The binder covers a stretch of β-sheet on its target, together with the neighbouring loops and a helical edge, a surface where hydrophobic side chains lie among charged ones. The target is molybdopterin converting factor subunit 1 from Pseudomonadota, and the binder is a nanobody. All structures and effects on binding described here are computed, and nothing has been measured.

Target sequence: MVKLMYFAQLAETLDCTSEQVTLPVSVGNVSQLVDWLGRREDACWKALAGDKVAVMVNRQPSGPETAIKDGDEIAFIPERLK

Starting nanobody: QLQLVETGGGLVKPGGSLRLSCVVSGFSIEDYFFAWVRQAPGKELEWVSSIVVLINFIYYEDSVKGRFTISTDNAKNTLYLQMSSLKPEDTAVYYCARIRFIYYRPYLDHWGQGTQVTVSS

Predicted complex (target, then binder):
Amino acid sequence: MVKLMYFAQLAETLDCTSEQVTLPVSVGNVSQLVDWLGRREDACWKALAGDKVAVMVNRQPSGPETAIKDGDEIAFIPERLK
Amino acid sequence: QLQLVETGGGLVKPGGSLRLSCVVSGFSIEDYFFAWVRQAPGKELEWVSSIVVLINFIYYEDSVKGRFTISTDNAKNTLYLQMSSLKPEDTAVYYCARIRFIYYRPYLDHWGQGTQVTVSS
């Protein structure tokens, strides 16, 4: 399981601040995680695919190819918080 | 107009301490993401630490955990890197830089001129 956190206006758009999920085997990196979340029925989840969204894996600034494993914390943070 | 200026480098013996400062002008440190990075002679750039100031998200590279501390003084618009238990392998030019993102990919868009840290007996 991984912990997902959504900050600032992302949390408002998604009506969600955090969740824990079990990732399918097809989701092994950040890019795949964003795609998987964006397939949710509510179109608001496509907001995570914005070009000015930072992704932190265990608080480290991370890229689309960054691996994700069980126990990871993934934070989605708008580049500008204000 | 945008500037980051590093100071505080110098020559220290192994086991010593230094505090690096990064004075930022032209924008508020609370609005952005920052890193301390370093480059030793003949080596690639290495990320040392990063901070998201407003939410206090801090990351340290494994080789410096427990020895280095990143911090800020928002009133002075200044970032710090407190370095302790310094080793010869910490010898490098240290830079502070602003982190930006394009489709999750982090990059450094503004840099200081750097400050030399030399750890030698």

Residues are numbered sequentially along each chain, not by an antibody scheme. In the starting model, the binder's CDR1 loop lays F33 across target A54, M56, I77 and E79. CDR2 reaches target F7, R59 and Q60, while CDR3 spreads over target D51, P61, P64 and their surroundings. Each mutant is built on and compared with the reference, the best design so far, which at first is the starting nanobody.

What does Y104->K, in the binder's CDR3, do?

The modelled interface improves, and this mutant becomes the reference. The tyrosine rests against target V30, V34, V55 and P64. Lysine still touches V34 and P64, adds A49, and hydrogen-bonds to the target backbone at L48, G50 and V53. Backbone carbonyls are natural partners for an ammonium group, and these bonds probably outweigh the loss of binder Y103's hold on target D51.

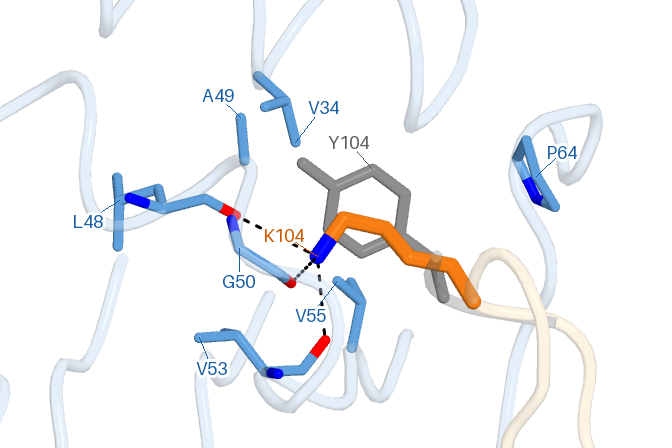
Y104->K, with the old side chain in gray, the new one in orange, and target residues including V34, L48, G50 and V53 in blue. Only one of the repeated predictions is pictured each time, with dashes for its possible hydrogen bonds; the text follows the consensus of the predictions, so the two can differ.

How does S50->V/R100->N, in CDR2 and CDR3, fare?

It comes out behind in the prediction. Valine sits against target P61 just as serine does, but asparagine gives up the arginine's salt bridge to target E79 and finds no steady partner. Next door, binder F101 loses its backbone hydrogen bond to E79 and its contact with P61. Position 100 looks the likelier cause, though the swaps are not tested separately.

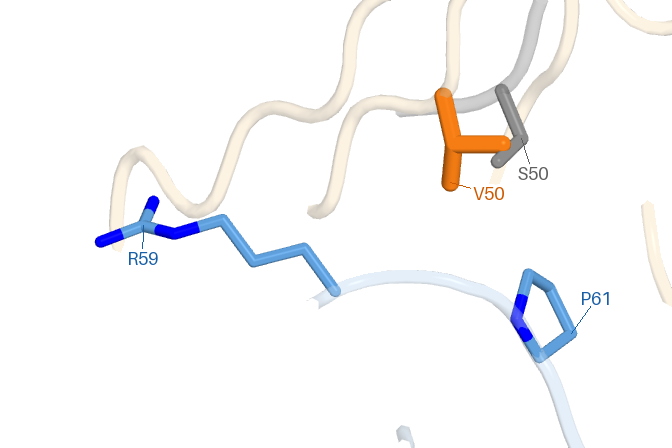
S50->V beside target R59 and P61.

What follows from D31->E/I55->L/P106->M, one swap in each CDR?

The modelled interface deteriorates. Binder position 31 moves its salt bridge from target K82 to R80 and gains a backbone hydrogen bond with L81. Leucine at 55 keeps the isoleucine's contacts with target F7 and I77. Methionine at 106 holds target P61 but lets go of S62, and binder F57 slips off target M5 and A75. The lost packing may outweigh the new polar bonds, but no single swap can be blamed.

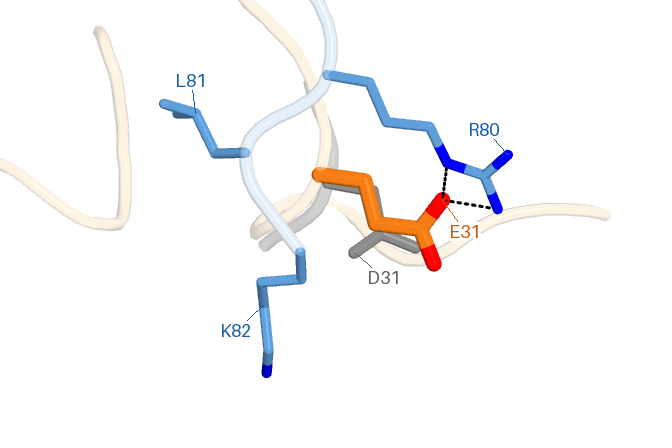
D31->E with target R80, L81 and K82.

Does R100->K in CDR3 change the prediction?

It stays about level, so the reference keeps its arginine. Lysine only grazes target E79, where arginine both packs and forms a salt bridge. Since losing those contacts costs so little, a positive charge near the glutamate may matter more than the exact geometry of the pair.

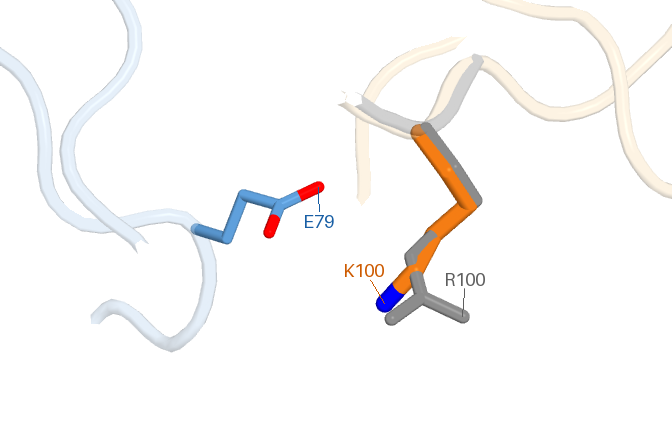
R100->K next to target E79.

Where does P106->I in CDR3 leave the design?

This mutant comes out behind in the prediction. Isoleucine touches target P61 and S62, as proline does, and gains and losses elsewhere are mixed, so the contacts offer no clear explanation. Proline is compact and restricts the backbone, and a bulkier branched residue may disturb the shape of the loop.

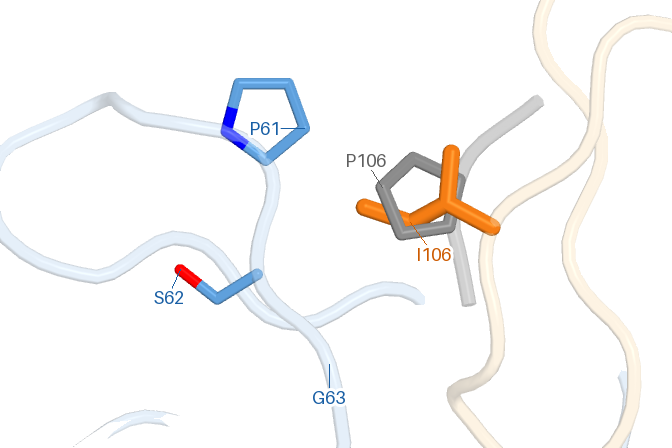
P106->I against target P61, S62 and G63.

What happens with F57->M/K104->Y, in CDR2 and CDR3?

The prediction is essentially unchanged, and neither swap is kept. Methionine retains the phenylalanine's contacts with target F7, M56 and R59, exchanging M5 and A75 for I77. The returning tyrosine lies on target V34, V55 and P64 without the lysine's hydrogen bonds to the backbone. Because lysine is favored when position 104 alone changes, methionine may be making up for a loss here.

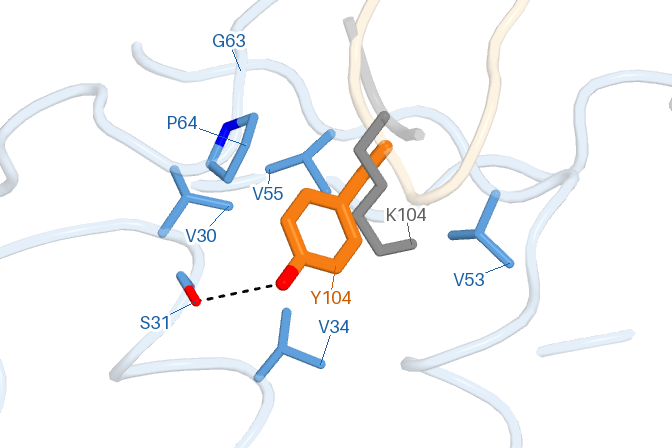
K104->Y among target residues including V34, V53, V55 and P64.

How does F57->Y/P106->S compare with the reference?

The two finish roughly even in the prediction, and the reference stands. Tyrosine keeps the ring's packing, adds target I77 and hydrogen-bonds to target E73. Serine replaces the proline's packing on target P61 and S62 with a backbone hydrogen bond to S62, while binder S50 loses touch with P61. Both swaps could be neutral, or one could cancel the other.

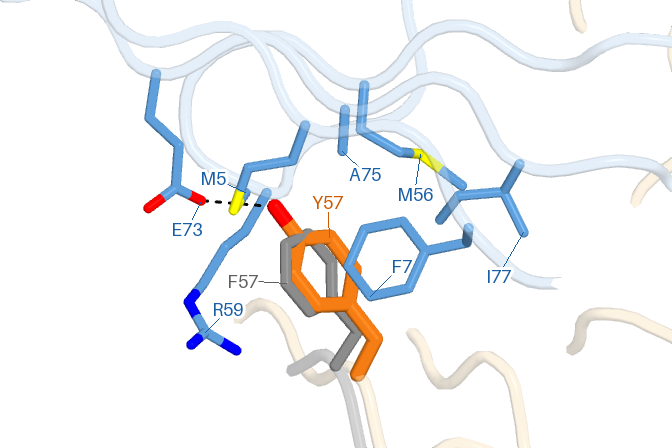
F57->Y with target residues including M5, F7, M56, E73 and I77.

What is the effect of D31->G/Y32->H/F101->H, in CDR1 and CDR3?

Together they make the modelled interface deteriorate. Glycine removes the salt bridge to target K82, and histidine at 32 only brushes target R80, where tyrosine packs and hydrogen-bonds. Histidine at 101 gains a further hydrogen bond to target E79 but leaves P61. Either the looser hold on the target's tail or the lost hydrophobic contact could be responsible.

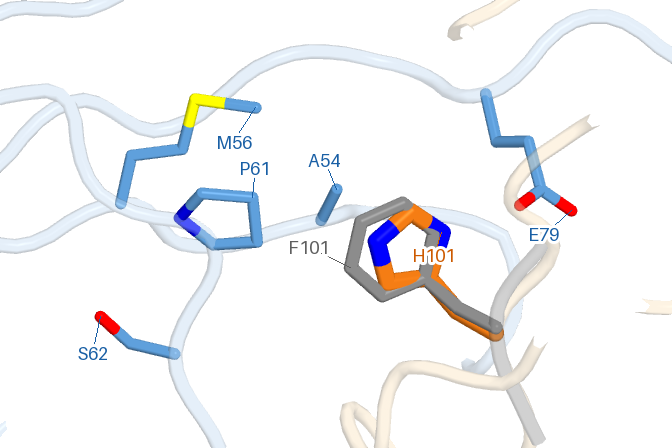
F101->H near target A54, M56, P61, S62 and E79.

How does the model respond to L54->I/R100->F, in CDR2 and CDR3?

The pair comes out behind in the prediction. Isoleucine preserves the leucine's contact with target L81 and adds K82. Phenylalanine, however, hardly reaches target E79 and has no charge to offer it. That suggests the cost lies at position 100, in keeping with the tolerance for lysine there.

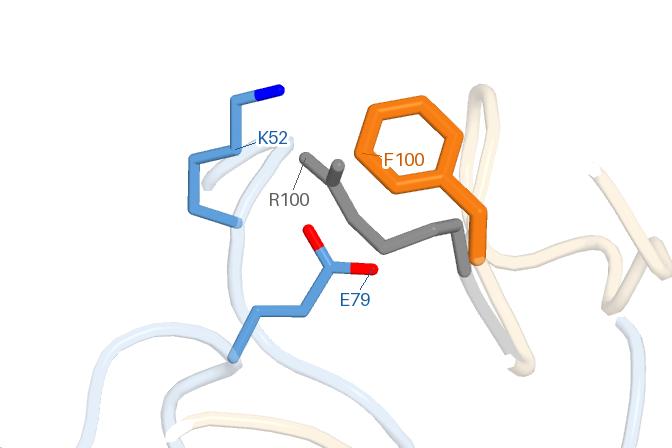
R100->F with target K52 and E79.

What does Y59->L in CDR2 do to the complex?

The modelled interface deteriorates sharply. In the reference, binder Y59 lies against target R59 and Q60, whereas with leucine the nanobody cannot be placed reliably, so there are no new contacts to read. A broad, flat ring with a polar tip plausibly suits those long polar side chains better than a shorter aliphatic group does.

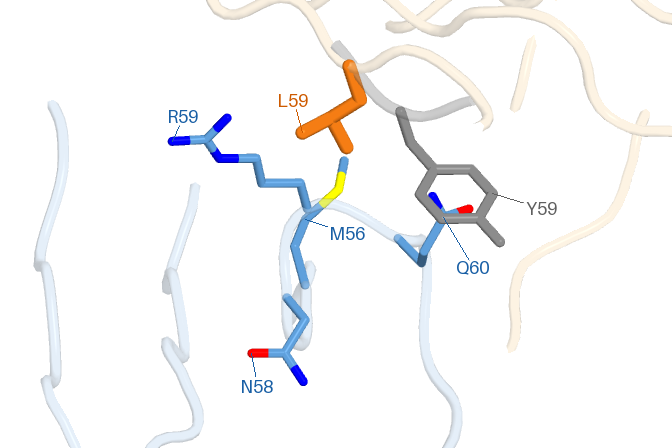
Y59->L shown with target M56, N58, R59 and Q60.

What comes of R100->Y/P106->Y, both in CDR3?

In the prediction, this mutant falls behind. Tyrosine at 100 touches target E79 but cannot form the salt bridge, and binder F101 loses its backbone bond to the same glutamate. Tyrosine at 106 keeps the proline's partners, target P61 and S62, although binder S50 comes away from P61. Lost charge and added bulk are both plausible causes.

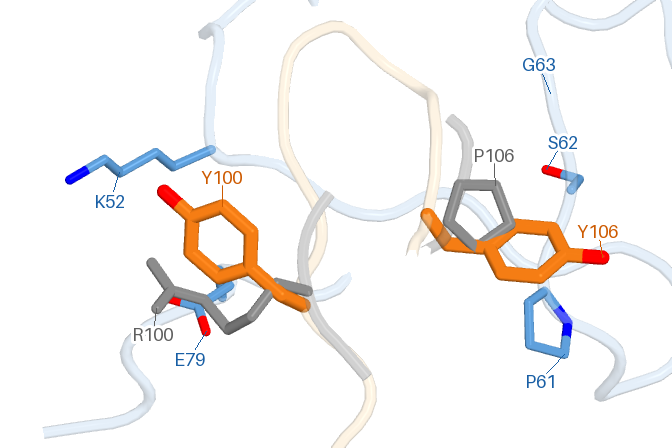
R100->Y and P106->Y with target K52, P61, S62, G63 and E79.

How does S28->P/K104->Y, in CDR1 and CDR3, turn out?

Here the modelled interface deteriorates. Binder position 28 makes no lasting contact as either serine or proline. Tyrosine at 104 spreads over target V30, S31, V34, V55 and P64, and binder Y103 regains target D51, but the lysine's hydrogen bonds are gone. Wider packing seems a poor substitute for them, though proline could also be straining CDR1.

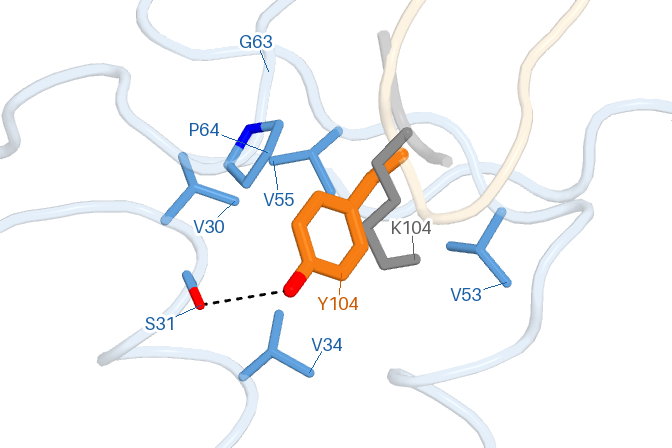
K104->Y beside target residues including V30, S31, V34, V55 and P64.

And N56->G/K104->Y, in CDR2 and CDR3?

It too comes out behind in the prediction. The asparagine only skims target R59, so glycine removes little direct contact, although it may loosen CDR2. Tyrosine again trades the bonds to the backbone of target L48, G50 and V53 for hydrophobic packing, and binder F101 stops packing against target E79. The result fits a preference for lysine at 104 without isolating it.

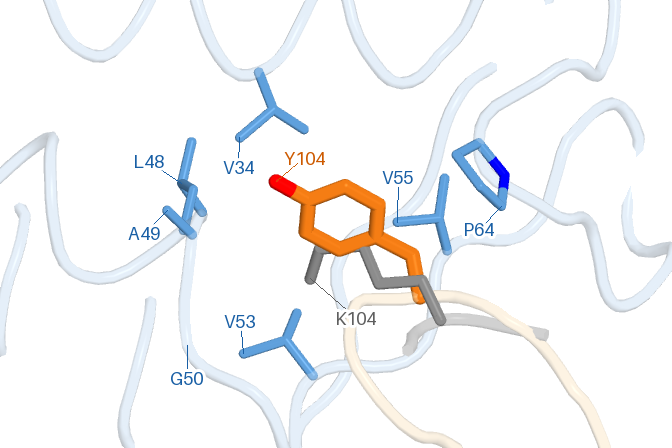
K104->Y with target residues including V34, L48, G50 and V53.

What do the adjacent CDR3 swaps R100->Y/F101->H produce?

The modelled interface deteriorates, despite new hydrogen bonds from the tyrosine to target K52 and from the histidine to target E79. The salt bridge to E79 disappears, position 101 leaves target P61, and binder F33 no longer rests on E79. The added bonds apparently do not repay the loss of charge pairing and packing.

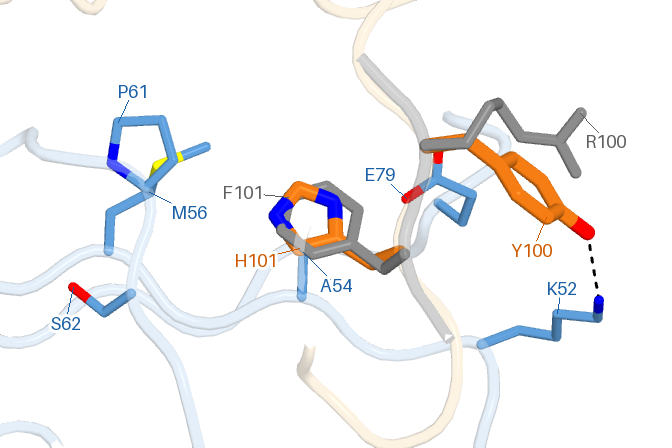
R100->Y and F101->H among target residues including K52, A54, P61 and E79.

Where does F34->M/F57->M, in CDR1 and CDR2, land?

It comes out ahead in the prediction, and both swaps join K104 in the new reference. Binder position 34 has no steady target contact before or after, so any effect there is presumably indirect. Methionine at 57 keeps target F7, M56, R59 and A75 and exchanges M5 for I77. Its flexible chain may fit the sheet better than a rigid ring, which agrees with the level result for F57->M/K104->Y, but the credit belongs to the pair.

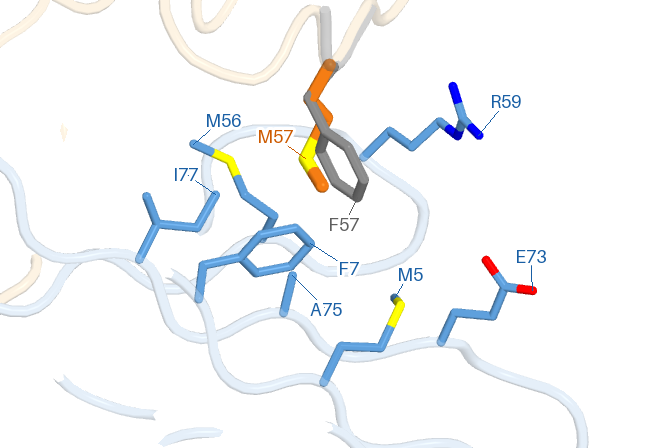
F57->M over target residues including M5, F7, M56, A75 and I77.

What is the result of I58->F in CDR2?

The mutant ends up behind in the prediction. Both side chains make only glancing contact with target R59, so direct interactions explain little. Elsewhere, binder S50 loses target P61 and binder M57 loses target A75, which hints that the larger ring shifts its neighbours.

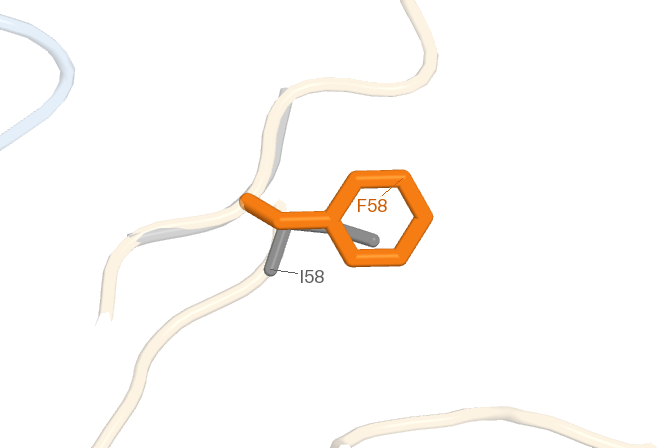
I58->F, with no target residue near enough to be drawn.

How does Y32->L/L54->G/I55->L, in CDR1 and CDR2, fare?

The modelled interface improves, and all three swaps pass into the reference. Leucine at 32 gives up the tyrosine's contact with target R80, and glycine at 54 scarcely meets target L81. Leucine at 55 takes over L81 while keeping target F7 and I77. Glycine may let the loop settle so that its neighbour reaches further, since I55->L makes no such contact in the earlier mutant that retains binder L54. The share of each swap remains unknown.

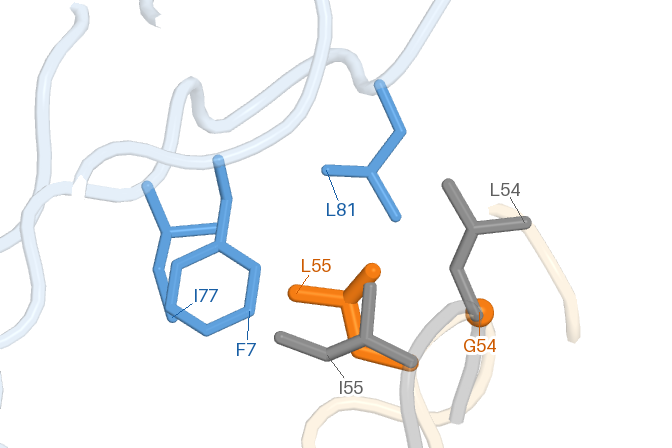
L54->G and I55->L with target F7, I77 and L81.

What happens with F101->G/P106->L in CDR3?

This mutant comes out far behind in the prediction, with no dependable binding position. In the reference, F101 touches target A54, P61 and E79, and P106 touches target P61 and S62. Removing the ring while enlarging the proline's position probably disrupts the packing around P61, and both swaps may make CDR3 more flexible.

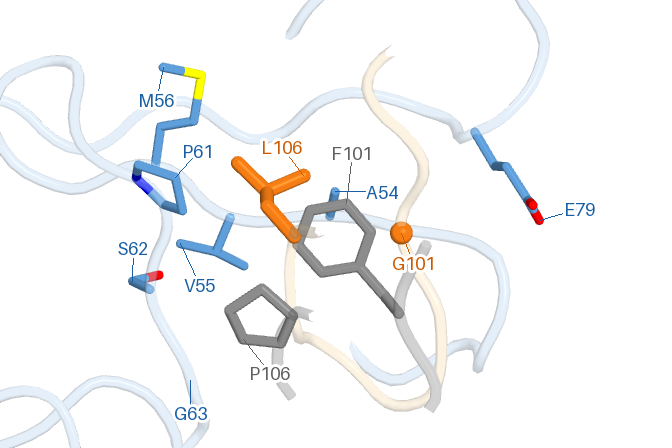
F101->G and P106->L shown with target residues including A54, P61, S62 and E79.

What does Y59->I/R100->H, in CDR2 and CDR3, do?

The modelled interface deteriorates severely, and the nanobody's placement becomes uncertain. The reference uses Y59 to lie against target R59 and Q60 and hydrogen-bond to Q60, and R100 to pair with target E79. Isoleucine has neither ring nor hydroxyl, and histidine is mostly uncharged at neutral pH. The similar result for Y59->L suggests that losing the tyrosine could be enough.

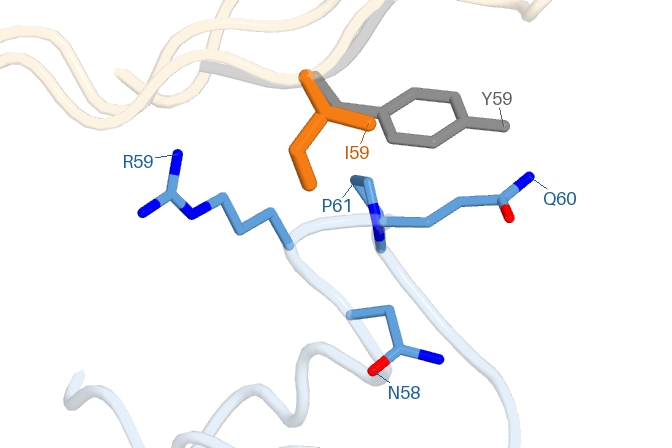
Y59->I, laid onto the earlier design's pose, with target N58, R59, Q60 and P61.

The best design overall carries Y32->L/F34->M/L54->G/I55->L/F57->M/Y104->K. It comes out far ahead of the starting nanobody in the prediction, and its interface is modelled with confidence.

Final sequence: QLQLVETGGGLVKPGGSLRLSCVVSGFSIEDLFMAWVRQAPGKELEWVSSIVVGLNMIYYEDSVKGRFTISTDNAKNTLYLQMSSLKPEDTAVYYCARIRFIYKRPYLDHWGQGTQVTVSS

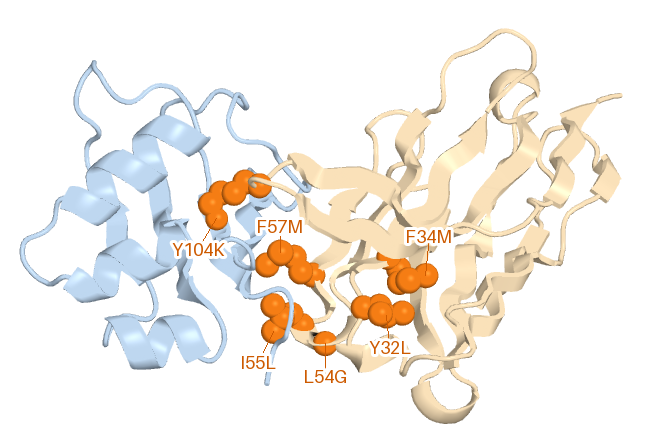
The whole final complex, with the target in pale blue, the binder in pale orange and the side chains that differ from the start as orange spheres.

Against this target, the predictions favor a hydrophobic centre with well-placed polar groups around it. Binder F33, V52, L55 and M57 cover the sheet at target F7, A54, M56 and I77, while binder W47, S50, F101 and P106 surround target P61. At binder position 104, lysine that bonds to the target backbone is preferred to tyrosine, the only gain traced to a single swap. Position 59 does best with tyrosine against target R59 and Q60, and position 100 with arginine or lysine near target E79, while binder R105 pairs with target E65. The methionines at 34 and 57 are favored as a pair, and L32, G54 and L55 as a group.

The predictions argue most strongly against a branched aliphatic residue at binder position 59, and against glycine at 101 combined with leucine at 106. They also disfavor phenylalanine at 58 and isoleucine at 106. On the weaker evidence of combined swaps, other bulky residues at 106, histidine at 101 and an uncharged side chain at 100 are best avoided too.